Mutating an antibody against a DUF3572 domain-containing protein

The target was a DUF3572 domain-containing protein from Paremcibacter congregatus.

Target sequence: MGDILDRLDELSLFEGDAESYVLEFVEDRGLLDGLPENLQPYFDTEAFARDMLLGGDIEEVAIMGRRFVVWGC

Starting antibody Fv, numbered sequentially along each chain: VH: EVQLVESGPALVKPTQTLTLTCSFSGFSLSTSGTGISWIRQPPGKALEWLALILPNEAPDYITYSSSLKTRLTISKDTSKSQVVLTMTNMDPVDTATYYCARIRFDDDGPGFEFDLWGRGTLVTVSS VL: QPVLTQPPSASGTPGQRVTISCSGSSSNIILFHVSWYQQVPGTAPKLLIYGNSNRPSGVPDRFSGSKSATSASLAISGLQSEDEADYYCAALDNSYLIQWVFGGGTKLTVL

Predicted complex (target, then binder):
Amino acid sequence: MGDILDRLDELSLFEGDAESYVLEFVEDRGLLDGLPENLQPYFDTEAFARDMLLGGDIEEVAIMGRRFVVWGC
Amino acid sequence: EVQLVESGPALVKPTQTLTLTCSFSGFSLSTSGTGISWIRQPPGKALEWLALILPNEAPDYITYSSSLKTRLTISKDTSKSQVVLTMTNMDPVDTATYYCARIRFDDDGPGFEFDLWGRGTLVTVSS
Amino acid sequence: QPVLTQPPSASGTPGQRVTISCSGSSSNIILFHVSWYQQVPGTAPKLLIYGNSNRPSGVPDRFSGSKSATSASLAISGLQSEDEADYYCAALDNSYLIQWVFGGGTKLTVL
């Protein structure tokens, strides 16, 4: 908590929850290129986000009552 | 009554073109979540997915097995409630039971695939 | 070779628990939900599990599915003689064109 506030200049931030971040992440990297909108129900967003959180790639934090996803330098 | 029925020739000679028809009833294809796939199974072997057609505004969304895409064409005839698969240049290794199957999804959950299957039609490729 | 790898066979005795694995990769099981199909010899496949772990109406709760990393698992508890069948996993794959891929299938024998 205080550690994150002290290190904001060193971290990347995304305002939202891990699942919202994952949707941006996979789109930015083209991991779902060619998947039409009406096949989106077959993408496992929850599992992908859970794997990133458990693997330490990202962390969810609350800063002044707002939710963020943070990841390191 | 909700069902799928495959029809087509039981015997095809090598190099000929196979045409299979999937007649469906009790539901409609829709852009909001209902489409038809073809899957085949050689005798005693594994299932192999072939193609999908999913209605879309224009054009329909169509995808094929990457290994077979140059030989496959899928189309729909909504007025007849049918989906048609064409496979060119048939070979004895293409002998299989051919199934059509439905995909769909609910607003509230993950997609359903292949929640309804036809009984299949055996196609033998032999001279 | 199937993109998803399953053991070719499995066996159990009535009342036991059996698991069937499905190994995939970052282009399929990591990104996409897993479904499972039961095929009694001579019949069409039947949807058993969708969305990793959901049972459609009419599938007994002794069938369960799970997913961890690049692997999925089907578990059958309270094994019964009518469970003797072939079992297939499936998922979307995007290693090239978007397509469904099936596992090679597992023949389950009830001893």

All structures and effects on binding were computed, and none was tested experimentally.

Trial 1. Heavy-chain Glu113Gly and light-chain His33Gly removed two side chains that lay against target Tyr42. His33 also touched target Asp44 and hydrogen-bonded to the backbone of target Pro41 and Tyr42. The variant's predicted affinity sank far below that of the parent sequence. No reliable binding geometry emerged, perhaps because glycines left the tyrosine exposed and loosened two loops.

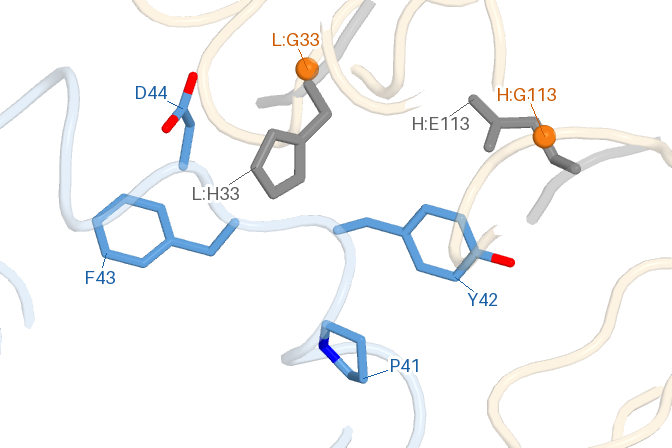
Light-chain His33Gly and heavy-chain Glu113Gly, overlaid on the parent pose near target Pro41, Tyr42 and Asp44, with old side chains gray, new ones orange and target residues blue. The close-ups each come from a single predicted structure, whose polar contacts are dashed; the text follows the consensus of the predictions, so the two can differ.

Trial 2. Heavy-chain Thr31Val was combined with light-chain Leu31Val and Phe32Asn. Thr31 only grazed target Asn38. Light-chain Leu31 packed against target Phe43 and Phe48 and shared a backbone hydrogen bond with target Asp44, while Phe32 met target Leu32, Leu35 and Phe43. Predicted affinity stood below the parent's. The complex could not be modeled confidently, and shorter or more polar residues plausibly covered this hydrophobic patch poorly.

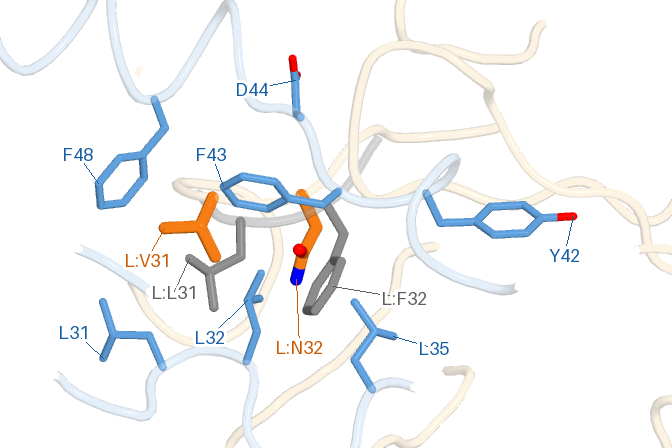
Light-chain Leu31Val and Phe32Asn, overlaid on the parent pose near target Leu32, Leu35, Phe43 and Phe48.

Trial 3. Heavy-chain Gly111Arg altered a CDR-H3 residue whose backbone hydrogen-bonded to that of target Pro41. The prediction was that binding strengthened greatly, and the variant became the parent sequence. Arg111 packed against the proline, although its backbone bond and the bond from light-chain His33 to Pro41 disappeared. The long side chain may have supplied contact surface that glycine lacked, or made the loop less flexible.

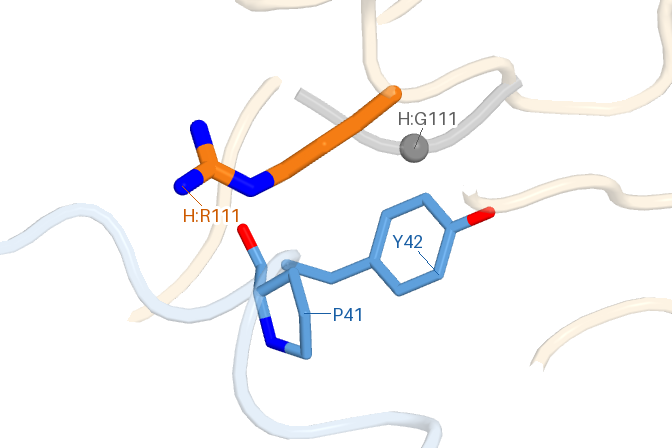
Heavy-chain Gly111Arg beside target Pro41 and Tyr42.

Trial 4. Heavy-chain Ser32Leu and Phe105Val accompanied light-chain Phe32Val. The serine hydrogen-bonded to target Asn38, Phe105 rested on target Pro41, and Phe32 covered target Leu32, Leu35 and Phe43. Binding was expected to decrease sharply relative to the parent. No dependable pose was found. Losing a hydroxyl and two aromatic rings together offered several possible causes.

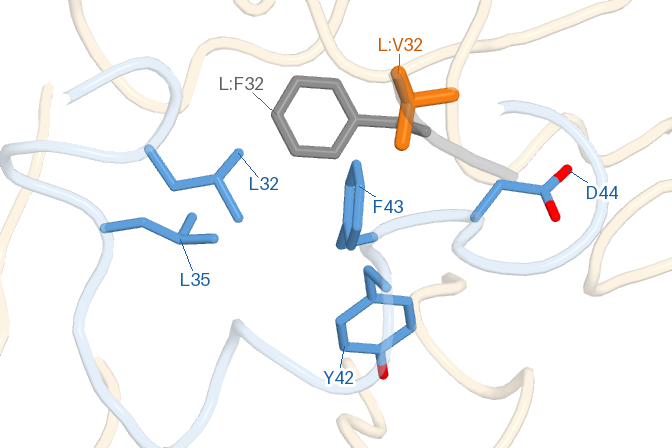
Light-chain Phe32Val, overlaid on the parent pose near target Leu32, Leu35 and Phe43.

Trial 5. The light chain received Ile30Arg, His33Tyr and Asn94Leu. Ile30 touched target Phe48, His33 contacted target Tyr42 and Asp44, and Asn94 hydrogen-bonded to the backbone of target Leu31. Computed affinity turned out higher, and all three mutations were carried forward. Arg30 still met Phe48, and Tyr33 kept the packing and the backbone-to-backbone bond with Tyr42, though not histidine's second bond. Leu94 exchanged a hydrogen bond for packing against target Leu32 and Gly34. Light-chain Leu31, Phe32 and Ile98 gained contacts with target Leu32, Tyr42 and Leu39, respectively. Broader nonpolar coverage probably helped, but no single mutation could be credited.

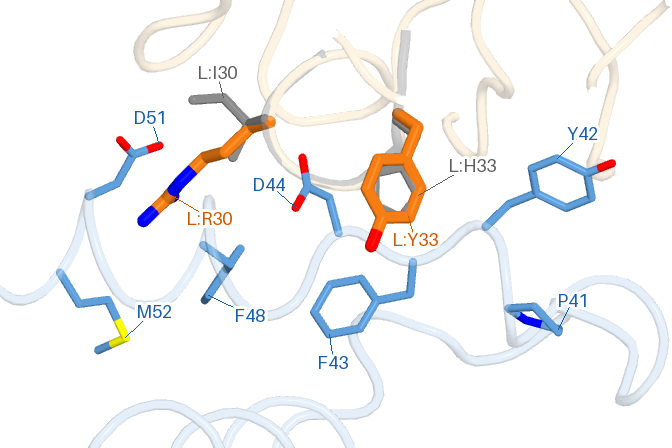
Light-chain His33Tyr and Ile30Arg near target Tyr42, Asp44, Phe48 and Asp51.

Trial 6. Heavy-chain Leu52Ile changed a CDR-H2 residue that only brushed target Leu39. The variant's predicted affinity stayed about level with the parent's, and the parent was kept. Ile52 made no consistent contact, and heavy-chain Phe112 lost its backbone hydrogen bond to target Tyr42. So marginal a position apparently accepted either isomer.

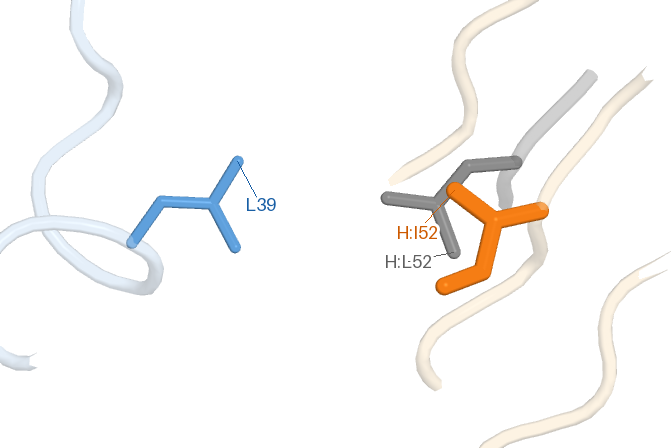
Heavy-chain Leu52Ile beside target Leu39.

Trial 7. The heavy chain received Tyr61Met, Ile103Phe and Arg111Val. Tyr61 lay against target Pro36 and Leu39, and Ile103 against target Tyr42. In this parent, Arg111 touched target Pro41 and Tyr42 and hydrogen-bonded to the proline's backbone. Modeled affinity stood far below the parent's. Met61 retained only Leu39, while Phe103 and Val111 had no steady contacts. Neighboring residues both gained and lost contacts, but reduced coverage of the two prolines and Tyr42 seemed the likeliest explanation.

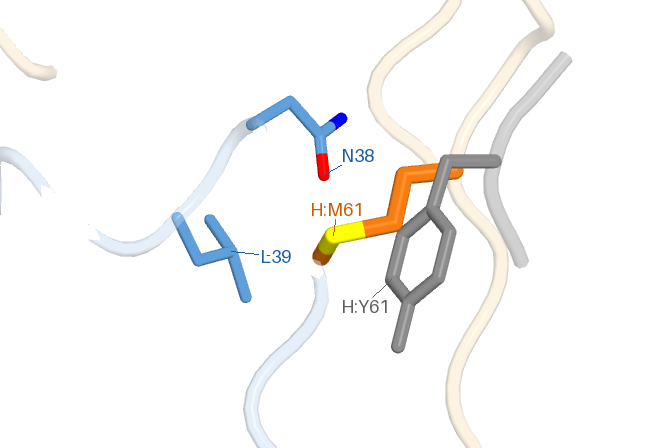
Heavy-chain Tyr61Met near target Asn38 and Leu39, with the parent overlaid on the new pose.

Trial 8. Light-chain Tyr96Ser and Ile98Val both fell in CDR-L3. Tyr96 had no lasting target contact, whereas Ile98 touched target Leu35, Pro36 and Leu39. The pair was predicted to leave binding essentially unchanged, and the parent remained. Ser96 also stayed clear of the target, and Val98 kept only Leu35. The isoleucine's extra reach evidently added little.

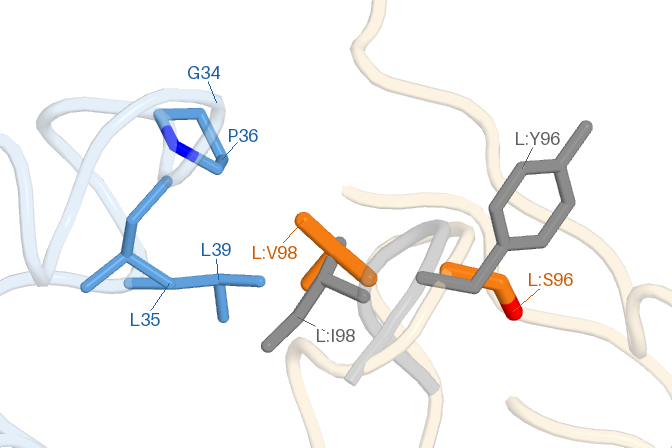
Light-chain Ile98Val and Tyr96Ser near target Leu35, Pro36 and Leu39.

Trial 9. Heavy-chain Glu113Pro was paired with light-chain Tyr33Asp. Both original residues packed against target Tyr42, and Tyr33 also met target Asp44. Binding was expected to decrease substantially. Pro113 still touched Tyr42, while Asp33 kept its backbone bond to that residue but no longer packed against it. A carboxylate beside target Asp44 could have been repulsive, and proline might also have strained CDR-H3.

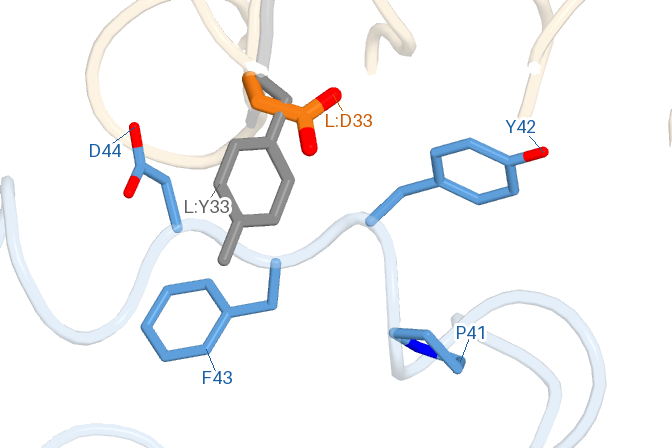
Light-chain Tyr33Asp beside target Tyr42 and Asp44.

Trial 10. Heavy-chain Leu52Asn and Phe105Tyr were joined by light-chain Leu94Glu. Leu52 skimmed target Leu39, Phe105 touched target Pro41 and Tyr42, and Leu94 met target Leu32 and Gly34. Predicted affinity turned out much lower, and the binder's placement became uncertain. Each mutation put a polar group at a largely nonpolar contact, where shedding water may have been costly.

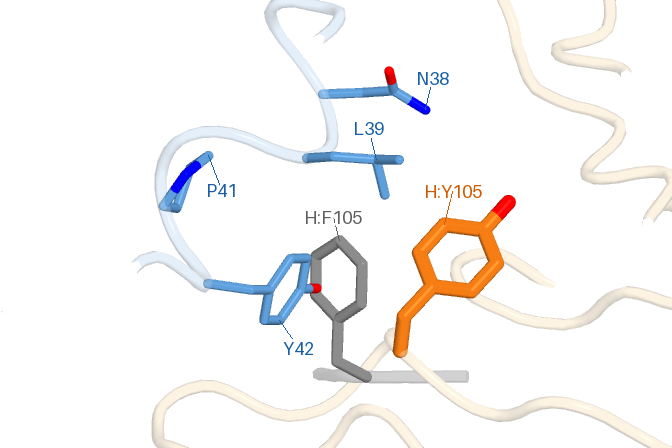
Heavy-chain Phe105Tyr near target Leu39, Pro41 and Tyr42.

Trial 11. Light-chain Leu31Asp replaced a leucine that nestled among target Leu32, Phe43 and Phe48 and shared a backbone bond with target Asp44. The variant's computed affinity dropped far below the parent's. There was no trustworthy pose to inspect, but this lone mutation showed how sensitive the position was. Aspartate presumably lost the hydrophobic packing while bringing negative charge near Asp44.

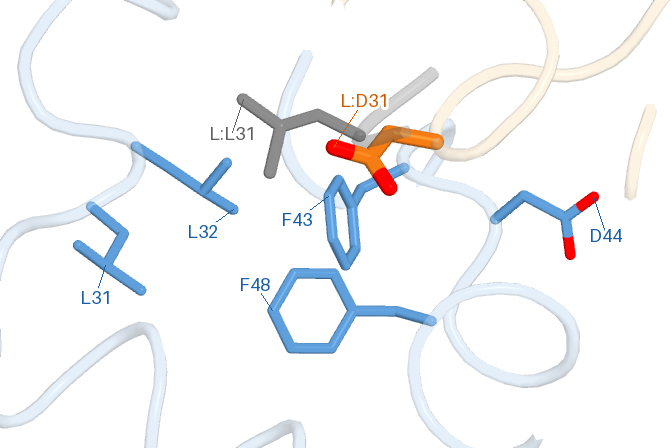
Light-chain Leu31Asp among target Leu32, Phe43, Asp44 and Phe48.

Trial 12. Light-chain Arg30Gly and Leu31Ala trimmed two CDR-L1 residues that touched target Phe48, with Leu31 also reaching target Leu32 and Phe43. Predicted affinity stood far beneath the parent's. The model settled on no convincing arrangement. No negative charge had been added, so the loss of side-chain bulk, possibly with a looser loop, appeared sufficient.

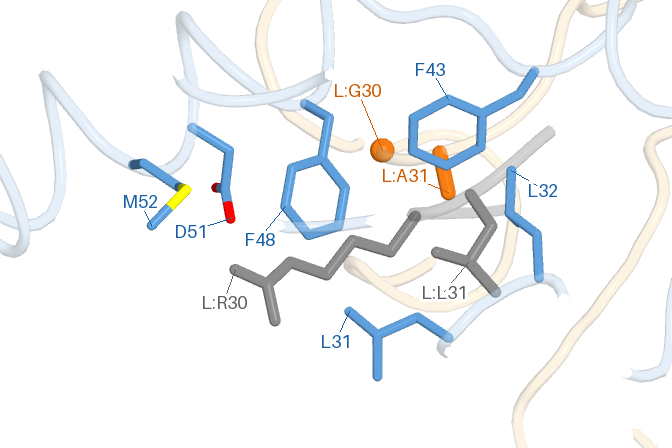
Light-chain Leu31Ala and Arg30Gly near target Leu32, Phe43 and Phe48.

Trial 13. Heavy-chain Phe105Leu replaced a ring that rested on target Pro41 and Tyr42. The prediction was that binding hardly changed, so the parent was retained. Leu105 kept Tyr42 and lost Pro41. A sizable nonpolar side chain seemed adequate here even without aromaticity. Valine and tyrosine had appeared only alongside other mutations and could not be judged separately.

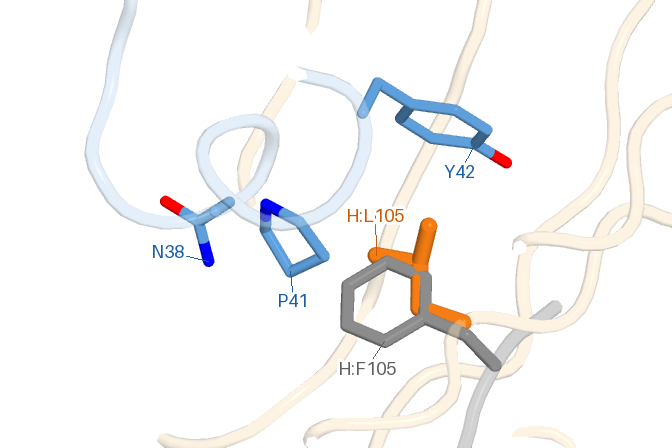
Heavy-chain Phe105Leu near target Pro41 and Tyr42.

Trial 14. The light chain received Phe32Tyr, Tyr33Asp and Leu92Ile. Phe32 contacted target Leu35, Tyr42 and Phe43, Tyr33 met target Tyr42 and Asp44, and Leu92 touched target Leu39 and Tyr42. Binding was expected to fall steeply. No well-defined complex resulted. Asp33 was again a suspect, although an added hydroxyl and altered branching could also have disturbed the fit around Tyr42.

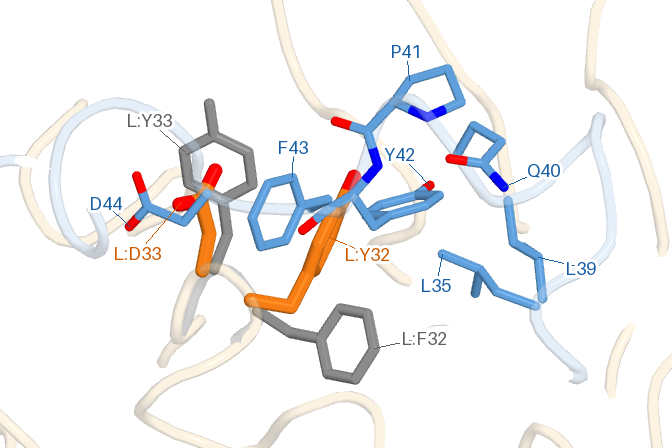
Light-chain Phe32Tyr and Tyr33Asp, overlaid on the parent pose near target Leu35, Tyr42, Phe43 and Asp44.

Trial 15. Heavy-chain Ile103Leu was combined with light-chain Leu94Pro. Ile103 packed against target Tyr42, and Leu94 against target Leu32 and Gly34. Modeled affinity turned out far lower. Leu103 preserved its contact, but Pro94 made no stable one. Light-chain Arg30, Leu31 and Leu92 also lost their contacts with target Phe48, Leu32 and Tyr42, respectively. Proline may have reshaped CDR-L3 and displaced its neighbors, though it was not tested alone.

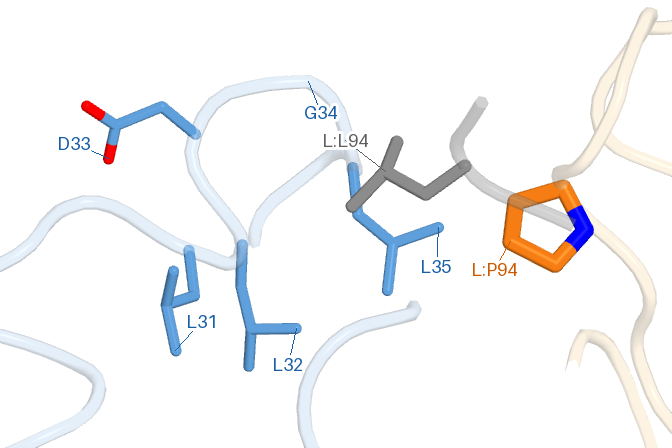
Light-chain Leu94Pro near target Leu32 and Gly34.

Trial 16. Heavy-chain Asn56Ile was paired with light-chain Ile98Val. Asn56 made only glancing contact with target Asn38, while Ile98 touched target Leu35, Pro36 and Leu39. The variant's predicted affinity rose above the parent's, and both mutations were carried forward. Ile56 packed against Asn38 and Leu39 and formed a backbone hydrogen bond to Asn38, while Val98 kept only Leu35. Heavy-chain Phe105 and Phe112 gained Leu39, and Phe112 also packed against target Tyr42. Heavy-chain Leu54, Phe105 and Arg111 gave up packing on target Leu39, Tyr42 and Pro41, respectively. A better fit around the short helix carrying Asn38 and Leu39 was a plausible cause. Val98 had appeared neutral alongside Ser96 in trial 8, but Ile56 was never tested alone.

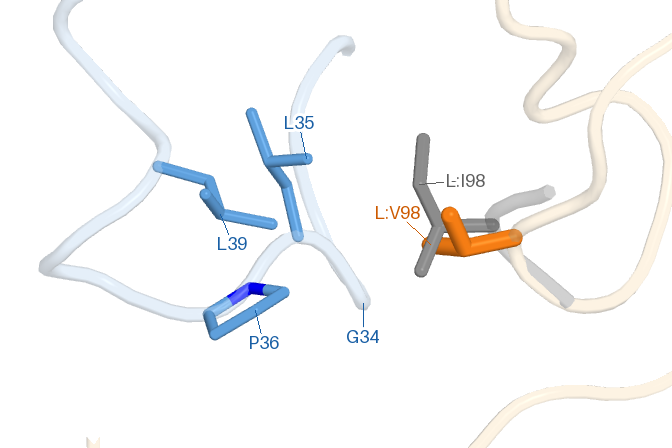
Light-chain Ile98Val near target Leu35, Pro36 and Leu39.

Trial 17. Heavy-chain Phe112Trp accompanied light-chain Tyr33Lys. Both original residues packed against target Tyr42 and bonded to it through their backbones. Phe112 also touched target Leu39, and Tyr33 target Asp44. Predicted affinity stood far below the parent's. Trp112 kept its contacts, but Lys33 lost the Tyr42 packing while still touching Asp44. Heavy-chain Ile56 lost its hydrogen bond, and both it and heavy-chain Phe105 left Leu39, which heavy-chain Leu54 regained. Since variants with either charge at position 33 fared poorly, the missing ring may have mattered more than charge, although tryptophan could also have crowded its neighbors.

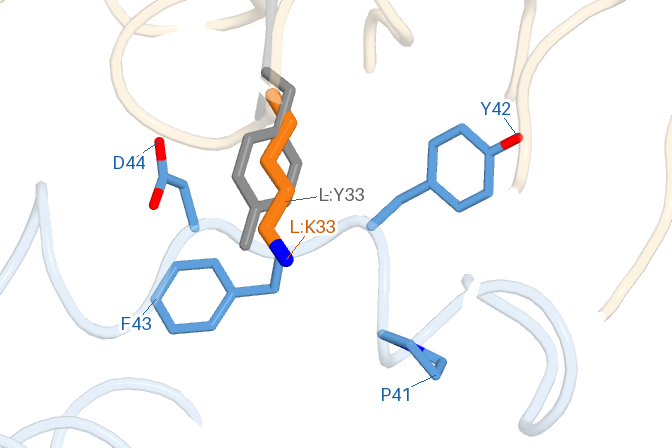
Light-chain Tyr33Lys beside target Tyr42 and Asp44.

The best design overall came from trial 16. It carried heavy-chain Asn56Ile and Gly111Arg with light-chain Ile30Arg, His33Tyr, Asn94Leu and Ile98Val. Its interface was modeled confidently, and it was predicted to bind far better than the starting antibody.

Final sequence: VH: EVQLVESGPALVKPTQTLTLTCSFSGFSLSTSGTGISWIRQPPGKALEWLALILPIEAPDYITYSSSLKTRLTISKDTSKSQVVLTMTNMDPVDTATYYCARIRFDDDGPRFEFDLWGRGTLVTVSS VL: QPVLTQPPSASGTPGQRVTISCSGSSSNIRLFYVSWYQQVPGTAPKLLIYGNSNRPSGVPDRFSGSKSATSASLAISGLQSEDEADYYCAALDLSYLVQWVFGGGTKLTVL

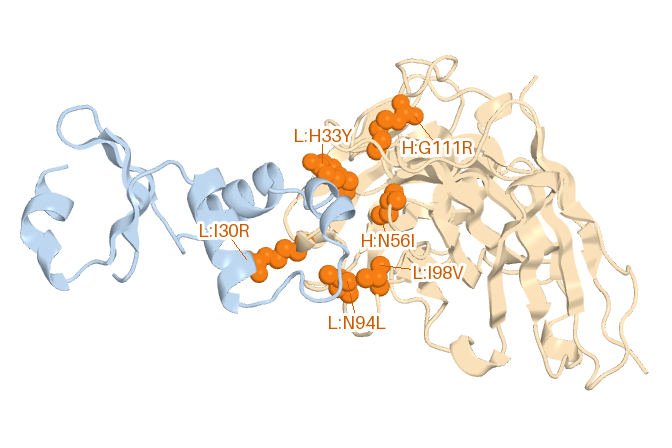
The final complex, with the target pale blue, the binder pale orange and side chains that differ from the start as orange spheres.

The predictions favored broad nonpolar coverage of two neighboring target surfaces. On the patch formed by target Leu32, Leu35, Phe43 and Phe48, they favored light-chain Leu31 and Phe32, flanked by leucine at 94 and valine or isoleucine at 98. Around target Leu39, Pro41 and Tyr42, they favored a ring at light-chain 33, supported by light-chain Leu92 and Trp100, together with heavy-chain Ile56, Tyr61, Phe112 and a large hydrophobic residue at 105. Heavy-chain Arg111 gave the only isolated gain, although the final contacts did not explain its value.

Polar interactions complemented this packing. Backbone hydrogen bonds linked light-chain Leu31 to target Asp44, and light-chain Tyr33 and heavy-chain Phe112 to target Tyr42. Light-chain Asn52 hydrogen-bonded to target Asp44, while light-chain Lys67 and Arg30 formed salt bridges with target Asp44 and Asp51, respectively.

The predictions most clearly disfavored aspartate at light-chain 31. With less certainty, because the mutations came in groups, they also argued against shrinking light-chain residues 30 to 33, placing either charge at light-chain 33, and introducing glutamate or proline at light-chain 94.